# Reading a nanobody interface on an IraD/Gp25-like protein

The starting design is a nanobody that sits against two stretches of its target, a bacterial IraD/Gp25-like domain-containing protein. Each stretch is part helix and part loop.

Target sequence: MLALFAPPPEPLTIPKSHKLYLVPTTFGDEFDPDFAPQPSSLAELPDIEPWLKRFVVSLLEIWIGQRAPQQLSRWCHRAIYQELIRKIGSINTLPKVRNIYRCQPIEGVEEVTVTLRFGDRIRSLVIRFEGVDKRWLCTELFLI

Starting nanobody: EVQLVESGGGLVQAGGSLRLSCVASGIIVRDAILAWYRQPPGNERDWVATIKGDRSNYADSVKGRFTVSRDNAKNTLYLQMNSLEPEDTATYYCWDVIRNIWGQGTLVTVSS

Predicted starting complex, target first:
Amino acid sequence: MLALFAPPPEPLTIPKSHKLYLVPTTFGDEFDPDFAPQPSSLAELPDIEPWLKRFVVSLLEIWIGQRAPQQLSRWCHRAIYQELIRKIGSINTLPKVRNIYRCQPIEGVEEVTVTLRFGDRIRSLVIRFEGVDKRWLCTELFLI
Amino acid sequence: EVQLVESGGGLVQAGGSLRLSCVASGIIVRDAILAWYRQPPGNERDWVATIKGDRSNYADSVKGRFTVSRDNAKNTLYLQMNSLEPEDTATYYCWDVIRNIWGQGTLVTVSS
């Protein structure tokens, strides 16, 4: 068991730079309901805690260039996946996870802040997951 | 069709140096995200290094000893390996990270 949790978190400032992605931006057809993601109930979704841990490890390995980004393609909104690819190589060491803070602003949405130690520097990984099509889909992703 | 062909492996004594090459066809090395992996005998493949643009990242076990680089005119990726140790003995693979395409490997043996 990774020691990913710490005492109850203090509030963090989280930048918001993306629209809601439950109505995804697709080429030429934002209004086609047959291609829109379908919200899932909590019973249809995997447990967030073990899934989040696997997602964060995979993400960091992709960013250092160790893991193929396609391994997360099904779990990222298309715009987020393109940003993920652009950021390959943007970190040069794997950080240590300090704390994970979660909130559930509405059912089926998880807003997560992971504090990461890069040597003597602390950075925050800000992630939004939305439960759609029986999976957690990353719709916001920032390292600040 | 994309092909990656490694060469330059061989037998070298501990403390020595070796340069591996990976010649690419079907892609442009300047624009690709390329990596080196190695597979020690009887073990899993281990990440060694990745290059993207002007940036390179290395596994902790090789930092300071190995350098990844490329020659865009020859469409070739290199791995310069210095201060070699017996633990560096492995088959070294070139990998296109985005396309998930691997070369055939080149064997490096470091004798004590």

Residues are numbered sequentially along each chain, without an antibody numbering scheme. On the first stretch, the binder's framework residue Y37 hydrogen-bonds to the backbone of target Q66, while W47 and W95 lie against target I64 and Q66 to A68. Binder I98 bonds through its backbone to target Q70. CDR2 spans both stretches: T50, K52, R55 and N57 bond to the target's backbone at I64, G65 and points from R86 to I91. In CDR1, I33 rests on target I88.

Nothing here comes from the lab: structures and outcomes alike are computed. Each mutant is made from, and compared with, the running best.

## 1. T50Q and R55T

Is the T50Q, R55T mutant predicted to bind more strongly? No, it appears much weaker.

Binder T50 nestles against target G65 and bonds to its backbone, while R55 reaches the backbone of target G89. Glutamine may be too long for the first job and threonine too short for the second. The mutant cannot be placed reliably on the target, so this remains an inference.

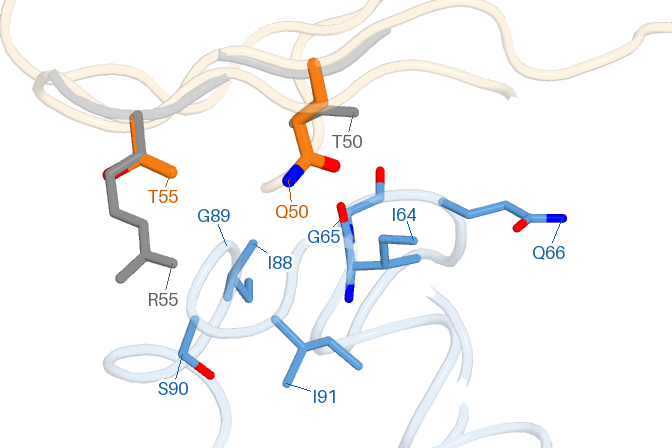
T50Q and R55T are laid onto the earlier pose near target G65 and G89, with old side chains gray, new ones orange and target residues blue. In every panel, a dashed line is a polar contact in that particular model; the description keeps to bonds found in a majority of the models.

## 2. I33L and R99K

If you tried I33L with R99K, what would you anticipate for binding? A steep predicted decline.

Binder I33 rests on target I88, and R99 in CDR3 only grazes target Q70. Leucine keeps the hydrophobic character and lysine the charge, yet the binding position becomes uncertain. The old contacts do not explain so large a loss.

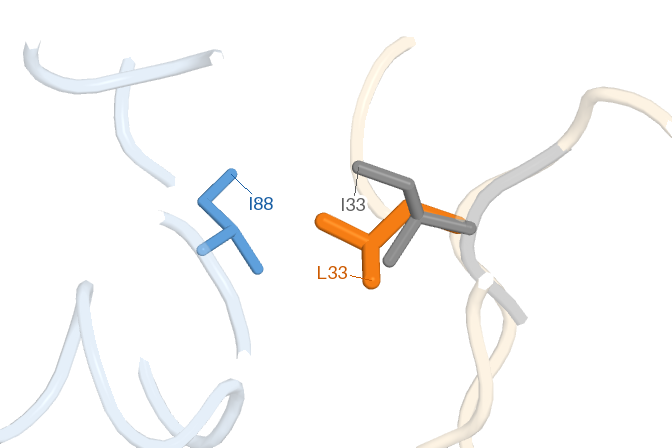
I33L is laid onto the earlier pose beside target I88.

## 3. T50N and R55N

Weaker or stronger: the binder with T50N and R55N? Far weaker, by prediction.

Asparagine can donate hydrogen bonds, but it lacks threonine's compact branching and arginine's reach. With no dependable complex to inspect, one plausible reading is that polarity alone cannot preserve the bonds to target G65 and G89.

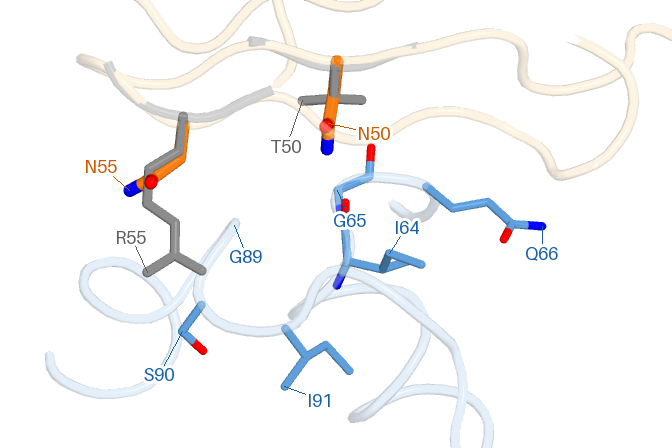
T50N and R55N are laid onto the earlier pose near target G65 and G89.

## 4. I33L and K52D

Which better describes the I33L, K52D mutant, a stronger binder or a weaker one? A much weaker one is predicted, with no settled placement.

Binder K52 bonds to the backbone of target R86 and I88, where a helix gives way to a loop. Carbonyl oxygens at a helix end suit a positive donor, and aspartate is short and negative. However, I33L also appears in mutant 2 and could share the blame.

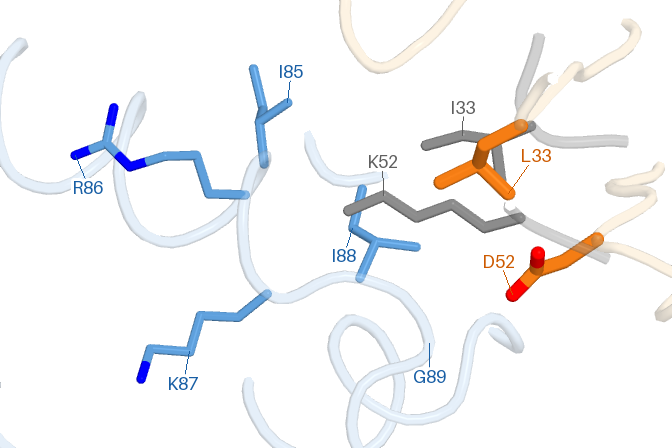
K52D and I33L are shown with target I85 to G89.

## 5. N57G and V97L

How would N57G with V97L change engagement with the target? It sharply weakens predicted engagement.

Binder N57 bridges the two stretches, bonding to the backbone of target I64 and I91. Glycine has no side chain to do this. Leucine adds bulk in CDR3, where V97 skims target G65 and R67 to Q70. The modelled arrangement is too uncertain to separate these effects.

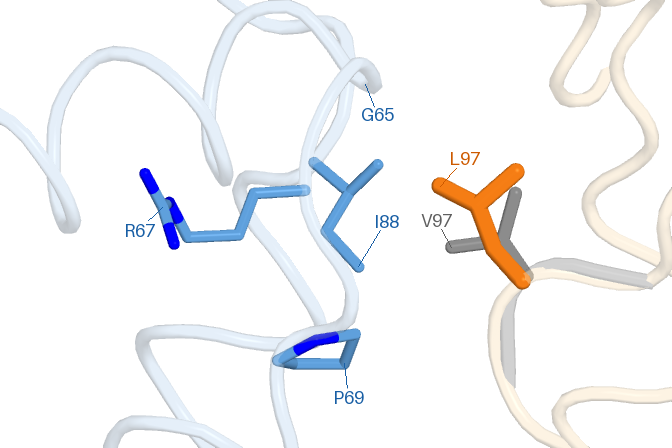
V97L is laid onto the earlier pose among target G65, R67, P69 and I88.

## 6. I33P and V97I

Is the I33P, V97I mutant predicted to bind more strongly? No, it appears comparable.

Proline at binder position 33 still rests on target I88. The extra carbon of I97 turns glancing contacts into closer ones with target G65 and I88. This added packing brings no net gain, and neither replacement is kept.

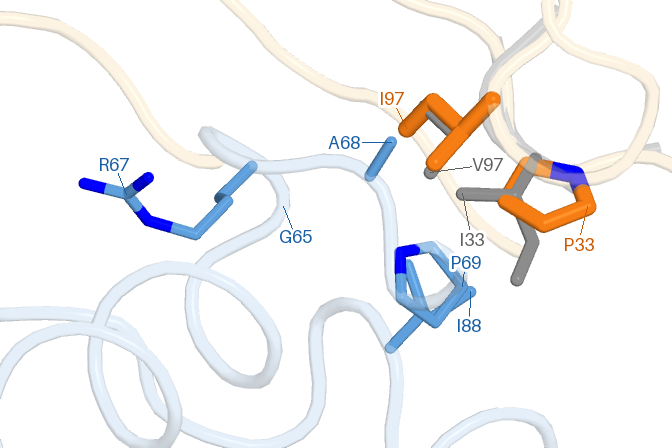
V97I and I33P appear near target G65 and I88, with the old binder laid onto the new pose.

## 7. T50S and K52R

What would you anticipate for binding from T50S with K52R? A large predicted decline.

Serine keeps the hydroxyl of binder T50 but drops a methyl that may help it fit against target G65. Arginine keeps the charge facing the backbone of target R86 and I88, with a broader tip. Mild as both look, the mutant finds no trustworthy position, and neither can be singled out.

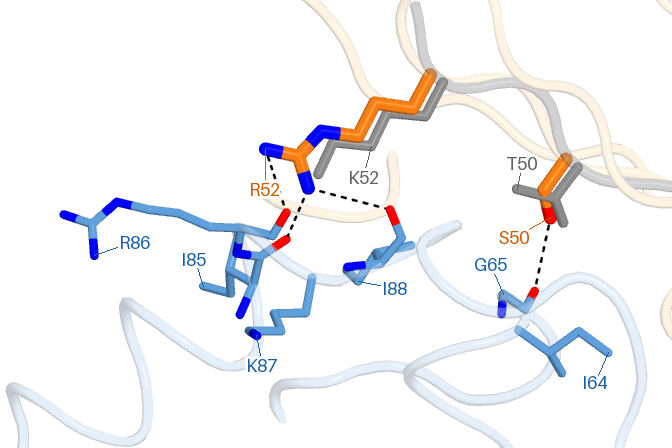
K52R and T50S are shown with target I64, G65 and I85 to I88.

## 8. R55L and N57E

Weaker or stronger: the binder with R55L and N57E? Much weaker in the prediction, with its placement unresolved.

Neither new side chain normally donates a hydrogen bond. Leucine cannot replace the bond from binder R55 to target G89, and glutamate probably puts negative charge near the backbone oxygens around target I64 and I91.

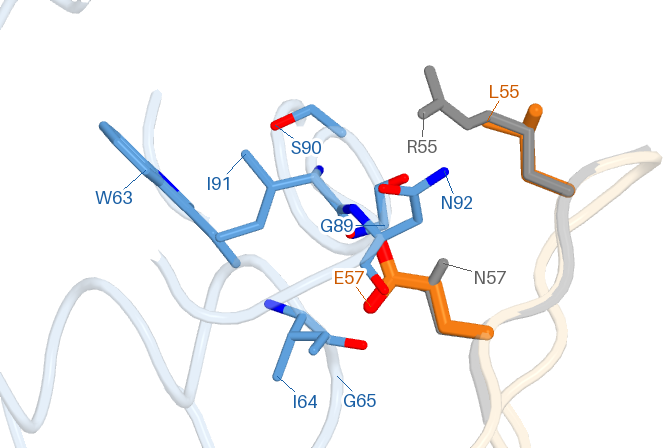
N57E and R55L are laid onto the earlier pose near target I64, G89, I91 and N92.

## 9. T50G and V97E

Is the T50G, V97E mutant better described as a stronger binder or a weaker one? A far weaker one is expected.

Glycine removes the side chain that holds target G65. Glutamate at binder position 97 brings a charge toward the largely nonpolar surface of target G65, A68 and P69. Either could be costly, and no reliable complex emerges to tell which.

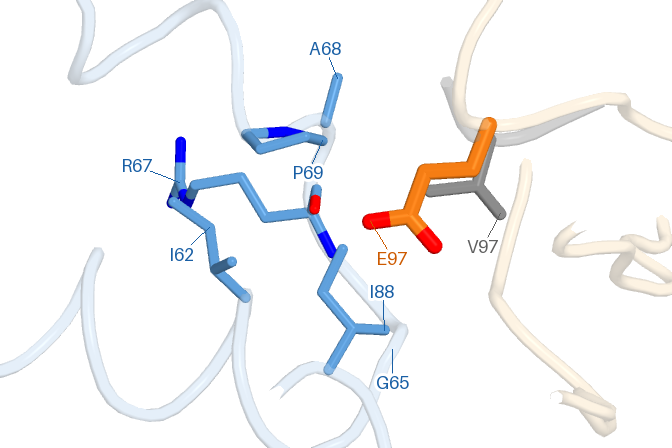
V97E is laid onto the earlier pose near target G65, A68, P69 and I88.

## 10. I33M and N57Q

How would I33M with N57Q change engagement? Predicted engagement falls steeply, and the binder's position is left in doubt.

Methionine offers target I88 a longer, more flexible partner. Glutamine keeps the amide of binder N57 but moves it one carbon outward, which may spoil the bridge between target I64 and I91.

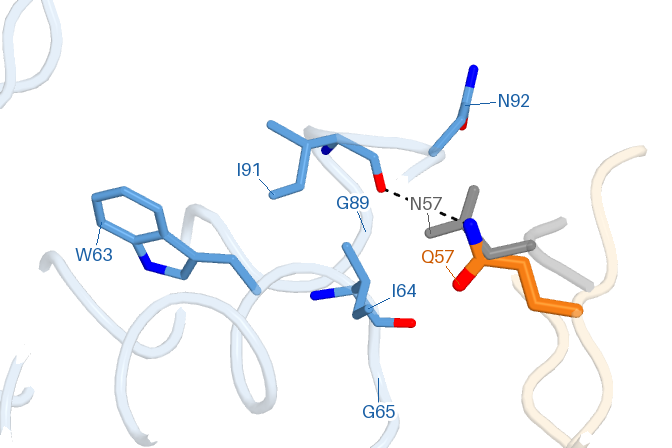
N57Q is shown near target I64, I91 and N92.

## 11. K52E and N57R

Is the K52E, N57R mutant predicted to bind more strongly? No, it appears far weaker and has no convincing placement.

Glutamate reverses the charge facing the backbone of target R86 and I88, as aspartate does in mutant 4. Arginine can donate hydrogen bonds but may be too long for the space between target I64 and I91.

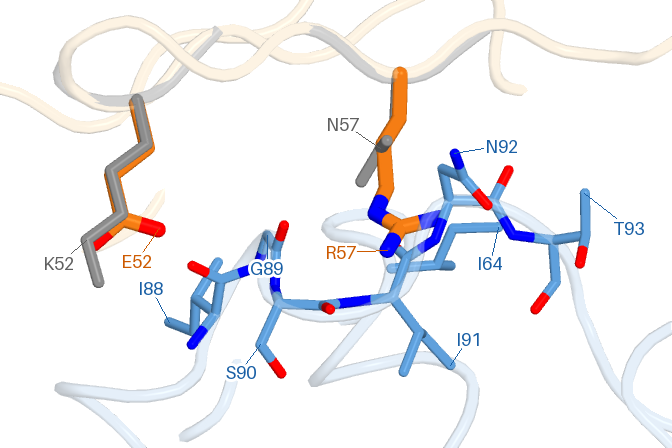
N57R and K52E are laid onto the earlier pose near target I64, I88 and I91.

## 12. I33V and N100D

If you tried I33V with N100D, what would you anticipate? A predicted improvement.

The smaller V33 only brushes target I88. In CDR3, N100 has no lasting target contact, whereas D100 lightly meets target A68. Valine may leave neighboring residues room to settle, but these small shifts do not clearly explain the gain. Both replacements enter the running best.

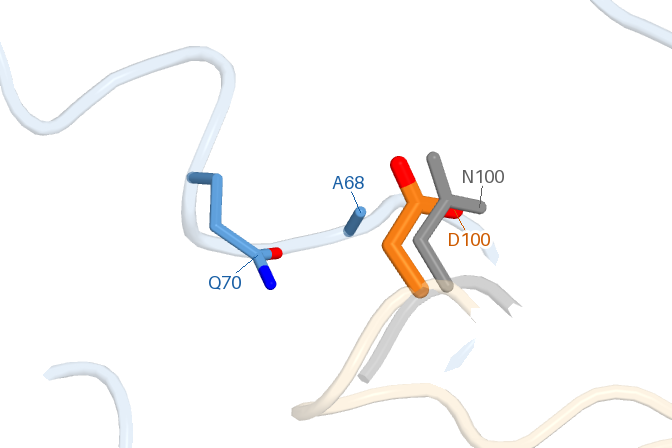
N100D is shown with target A68 and Q70.

## 13. K52R and R55K

Weaker or stronger: the binder with K52R and R55K? Stronger, by prediction.

In the running best, K52 now bonds to the backbone of target I85 as well as R86 and I88. R52 keeps these bonds, though it loses the close packing against I88. K55 merely skims target G89 and S90, where R55 bonds to G89.

Arginine's broad, positive tip plausibly suits this cluster of carbonyls. Yet K52R also appears in the much weaker mutant 7, so its partner replacement or the background matters. Both replacements are carried forward.

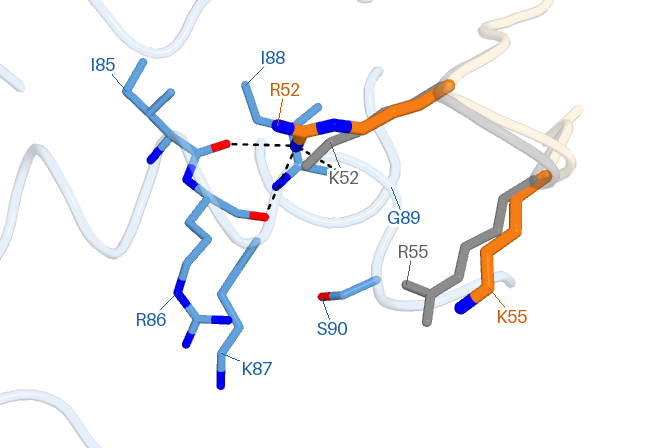
K52R and R55K are shown along target I85 to S90.

## 14. R30K and S56A

Would R30K with S56A make a stronger binder or a weaker one? A stronger one is predicted.

Neither binder position, 30 in CDR1 or 56 in CDR2, holds a steady target contact before or after. Elsewhere, R52 settles against target R86 and K55 gains a bond to the backbone of G89. The benefit may be indirect, through the shape of the loops. Both replacements are kept.

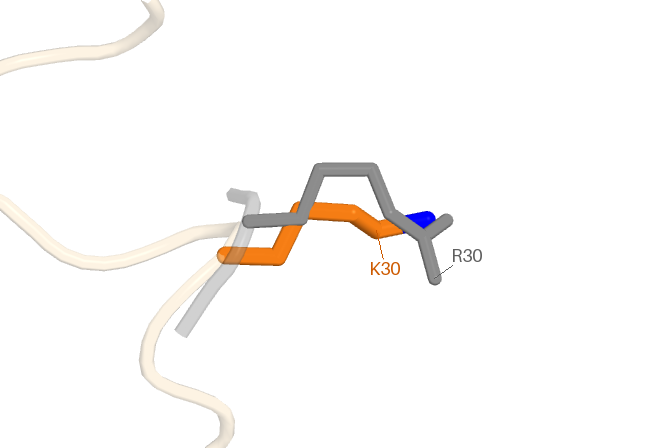
R30K is shown with no target residue close enough to draw.

## 15. I28T and G53D

How would I28T with G53D change engagement? It leaves predicted engagement about the same.

Both binder positions become more polar, and both remain without sustained target contact, which may explain the tolerance. R52 loses its packing against target R86 at no evident cost. The running best is unchanged.

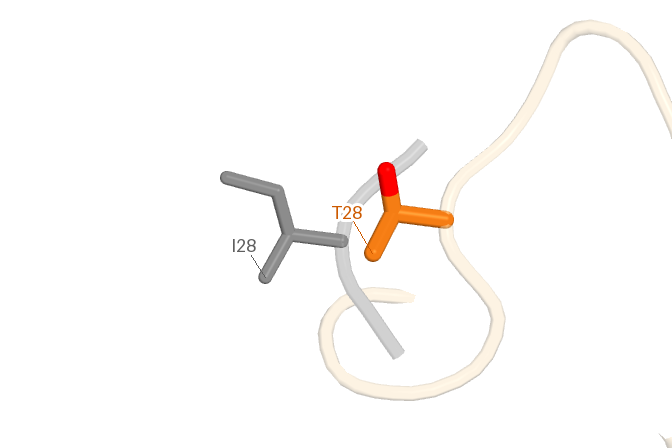
I28T is shown with no target residue near enough to draw.

## 16. N57F and I98Q

Is the N57F, I98Q mutant predicted to bind more strongly? No, it appears much weaker and cannot be positioned with confidence.

Phenylalanine cannot reproduce the bonds from binder N57 to target I64 and I91. In the running best, I98 also lies against target I85 and I88. Glutamine could keep the backbone bond to target Q70 but is probably a poor partner for those isoleucines.

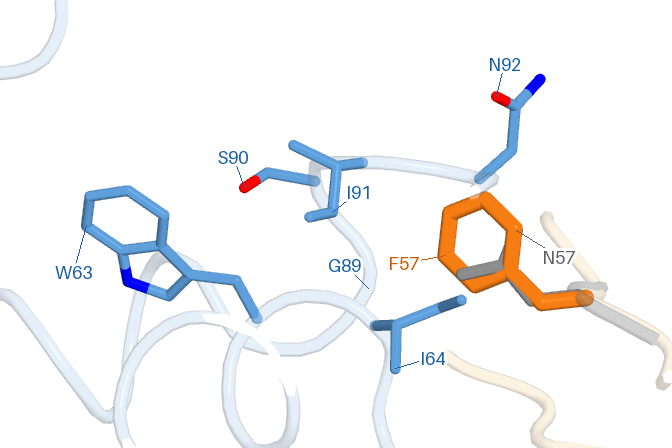
N57F is laid onto the earlier pose near target I64, I91 and N92.

## 17. K55R and V97I

What would you anticipate from K55R with V97I? A large predicted decline.

Restoring arginine trades the bond from binder K55 to target G89 for a light touch on G89 and S90. I97 keeps the contact with target I88 that V97 now makes and adds G65. Binder W47 gains a bond to the backbone of G65, while R52 loses its packing against R86.

The added contacts evidently do not compensate. V97I is tolerated in mutant 6 and R55 in earlier designs, so the cost may depend on the combination or the background.

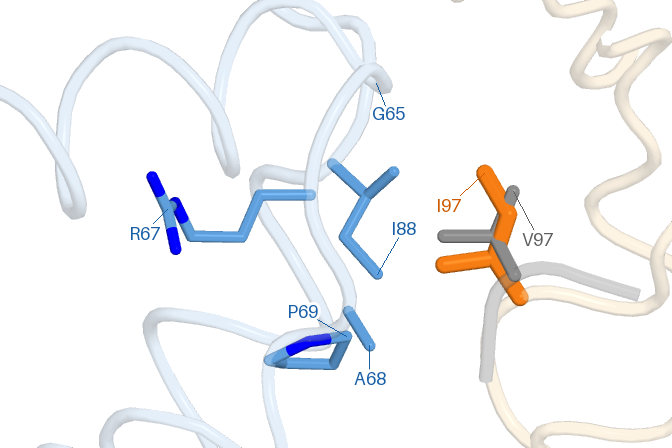
V97I is shown among target G65, R67, A68, P69 and I88.

## 18. R52M and K55N

Weaker or stronger: the binder with R52M and K55N? Far weaker by prediction, with no dependable complex.

Methionine has length but cannot make the bonds from binder R52 to the backbone of target I85, R86 and I88. Asparagine may fall short of target G89. Together they remove both positive charges facing this stretch.

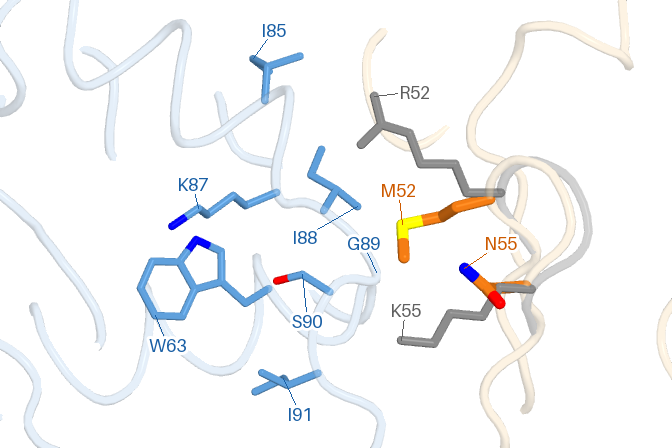
R52M and K55N are laid onto the earlier pose near target I85, I88 and G89.

## The final design and what the target wants

The overall best is mutant 14, carrying R30K, I33V, K52R, R55K, S56A and N100D. It is predicted to bind far better than the start, with a confidently modelled interface.

Final nanobody: EVQLVESGGGLVQAGGSLRLSCVASGIIVKDAVLAWYRQPPGNERDWVATIRGDKANYADSVKGRFTVSRDNAKNTLYLQMNSLEPEDTATYYCWDVIRDIWGQGTLVTVSS

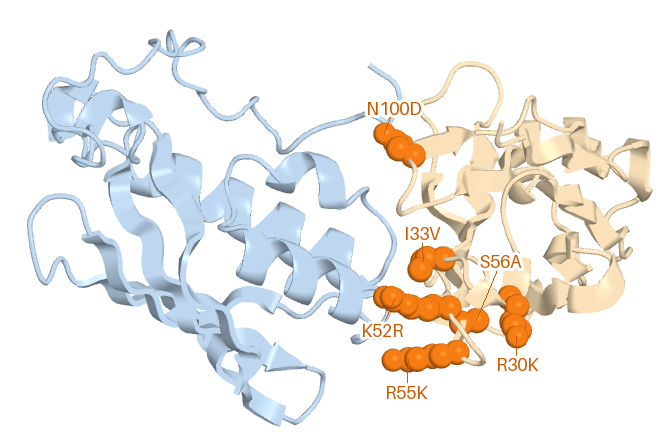
The final complex shows the target in pale blue, the binder in pale orange and the side chains changed from the start as orange spheres.

The predictions favor a binder whose CDR2 hydrogen-bonds to the target's backbone. Compact T50 serves target G65, and N57 bridges I64 and I91. Long, positive donors suit binder positions 52 and 55, with the best design placing R52 at target I85, R86 and I88, and K55 at G89.

Around these bonds, the favored design sets V97 against target I88, I98 against I85 and I88, and D100 against A68, with a small hydrophobic residue at binder position 33. Binder Y37, W47 and W95 cover target I64 and Q66 to A68, though their importance is untested.

The predictions argue against replacing T50 or N57, removing the positive charge at 52 or 55, or putting leucine or methionine at 33. Extra bulk at 97 shows no benefit. Because every replacement comes paired with another, these preferences are inferences from combinations.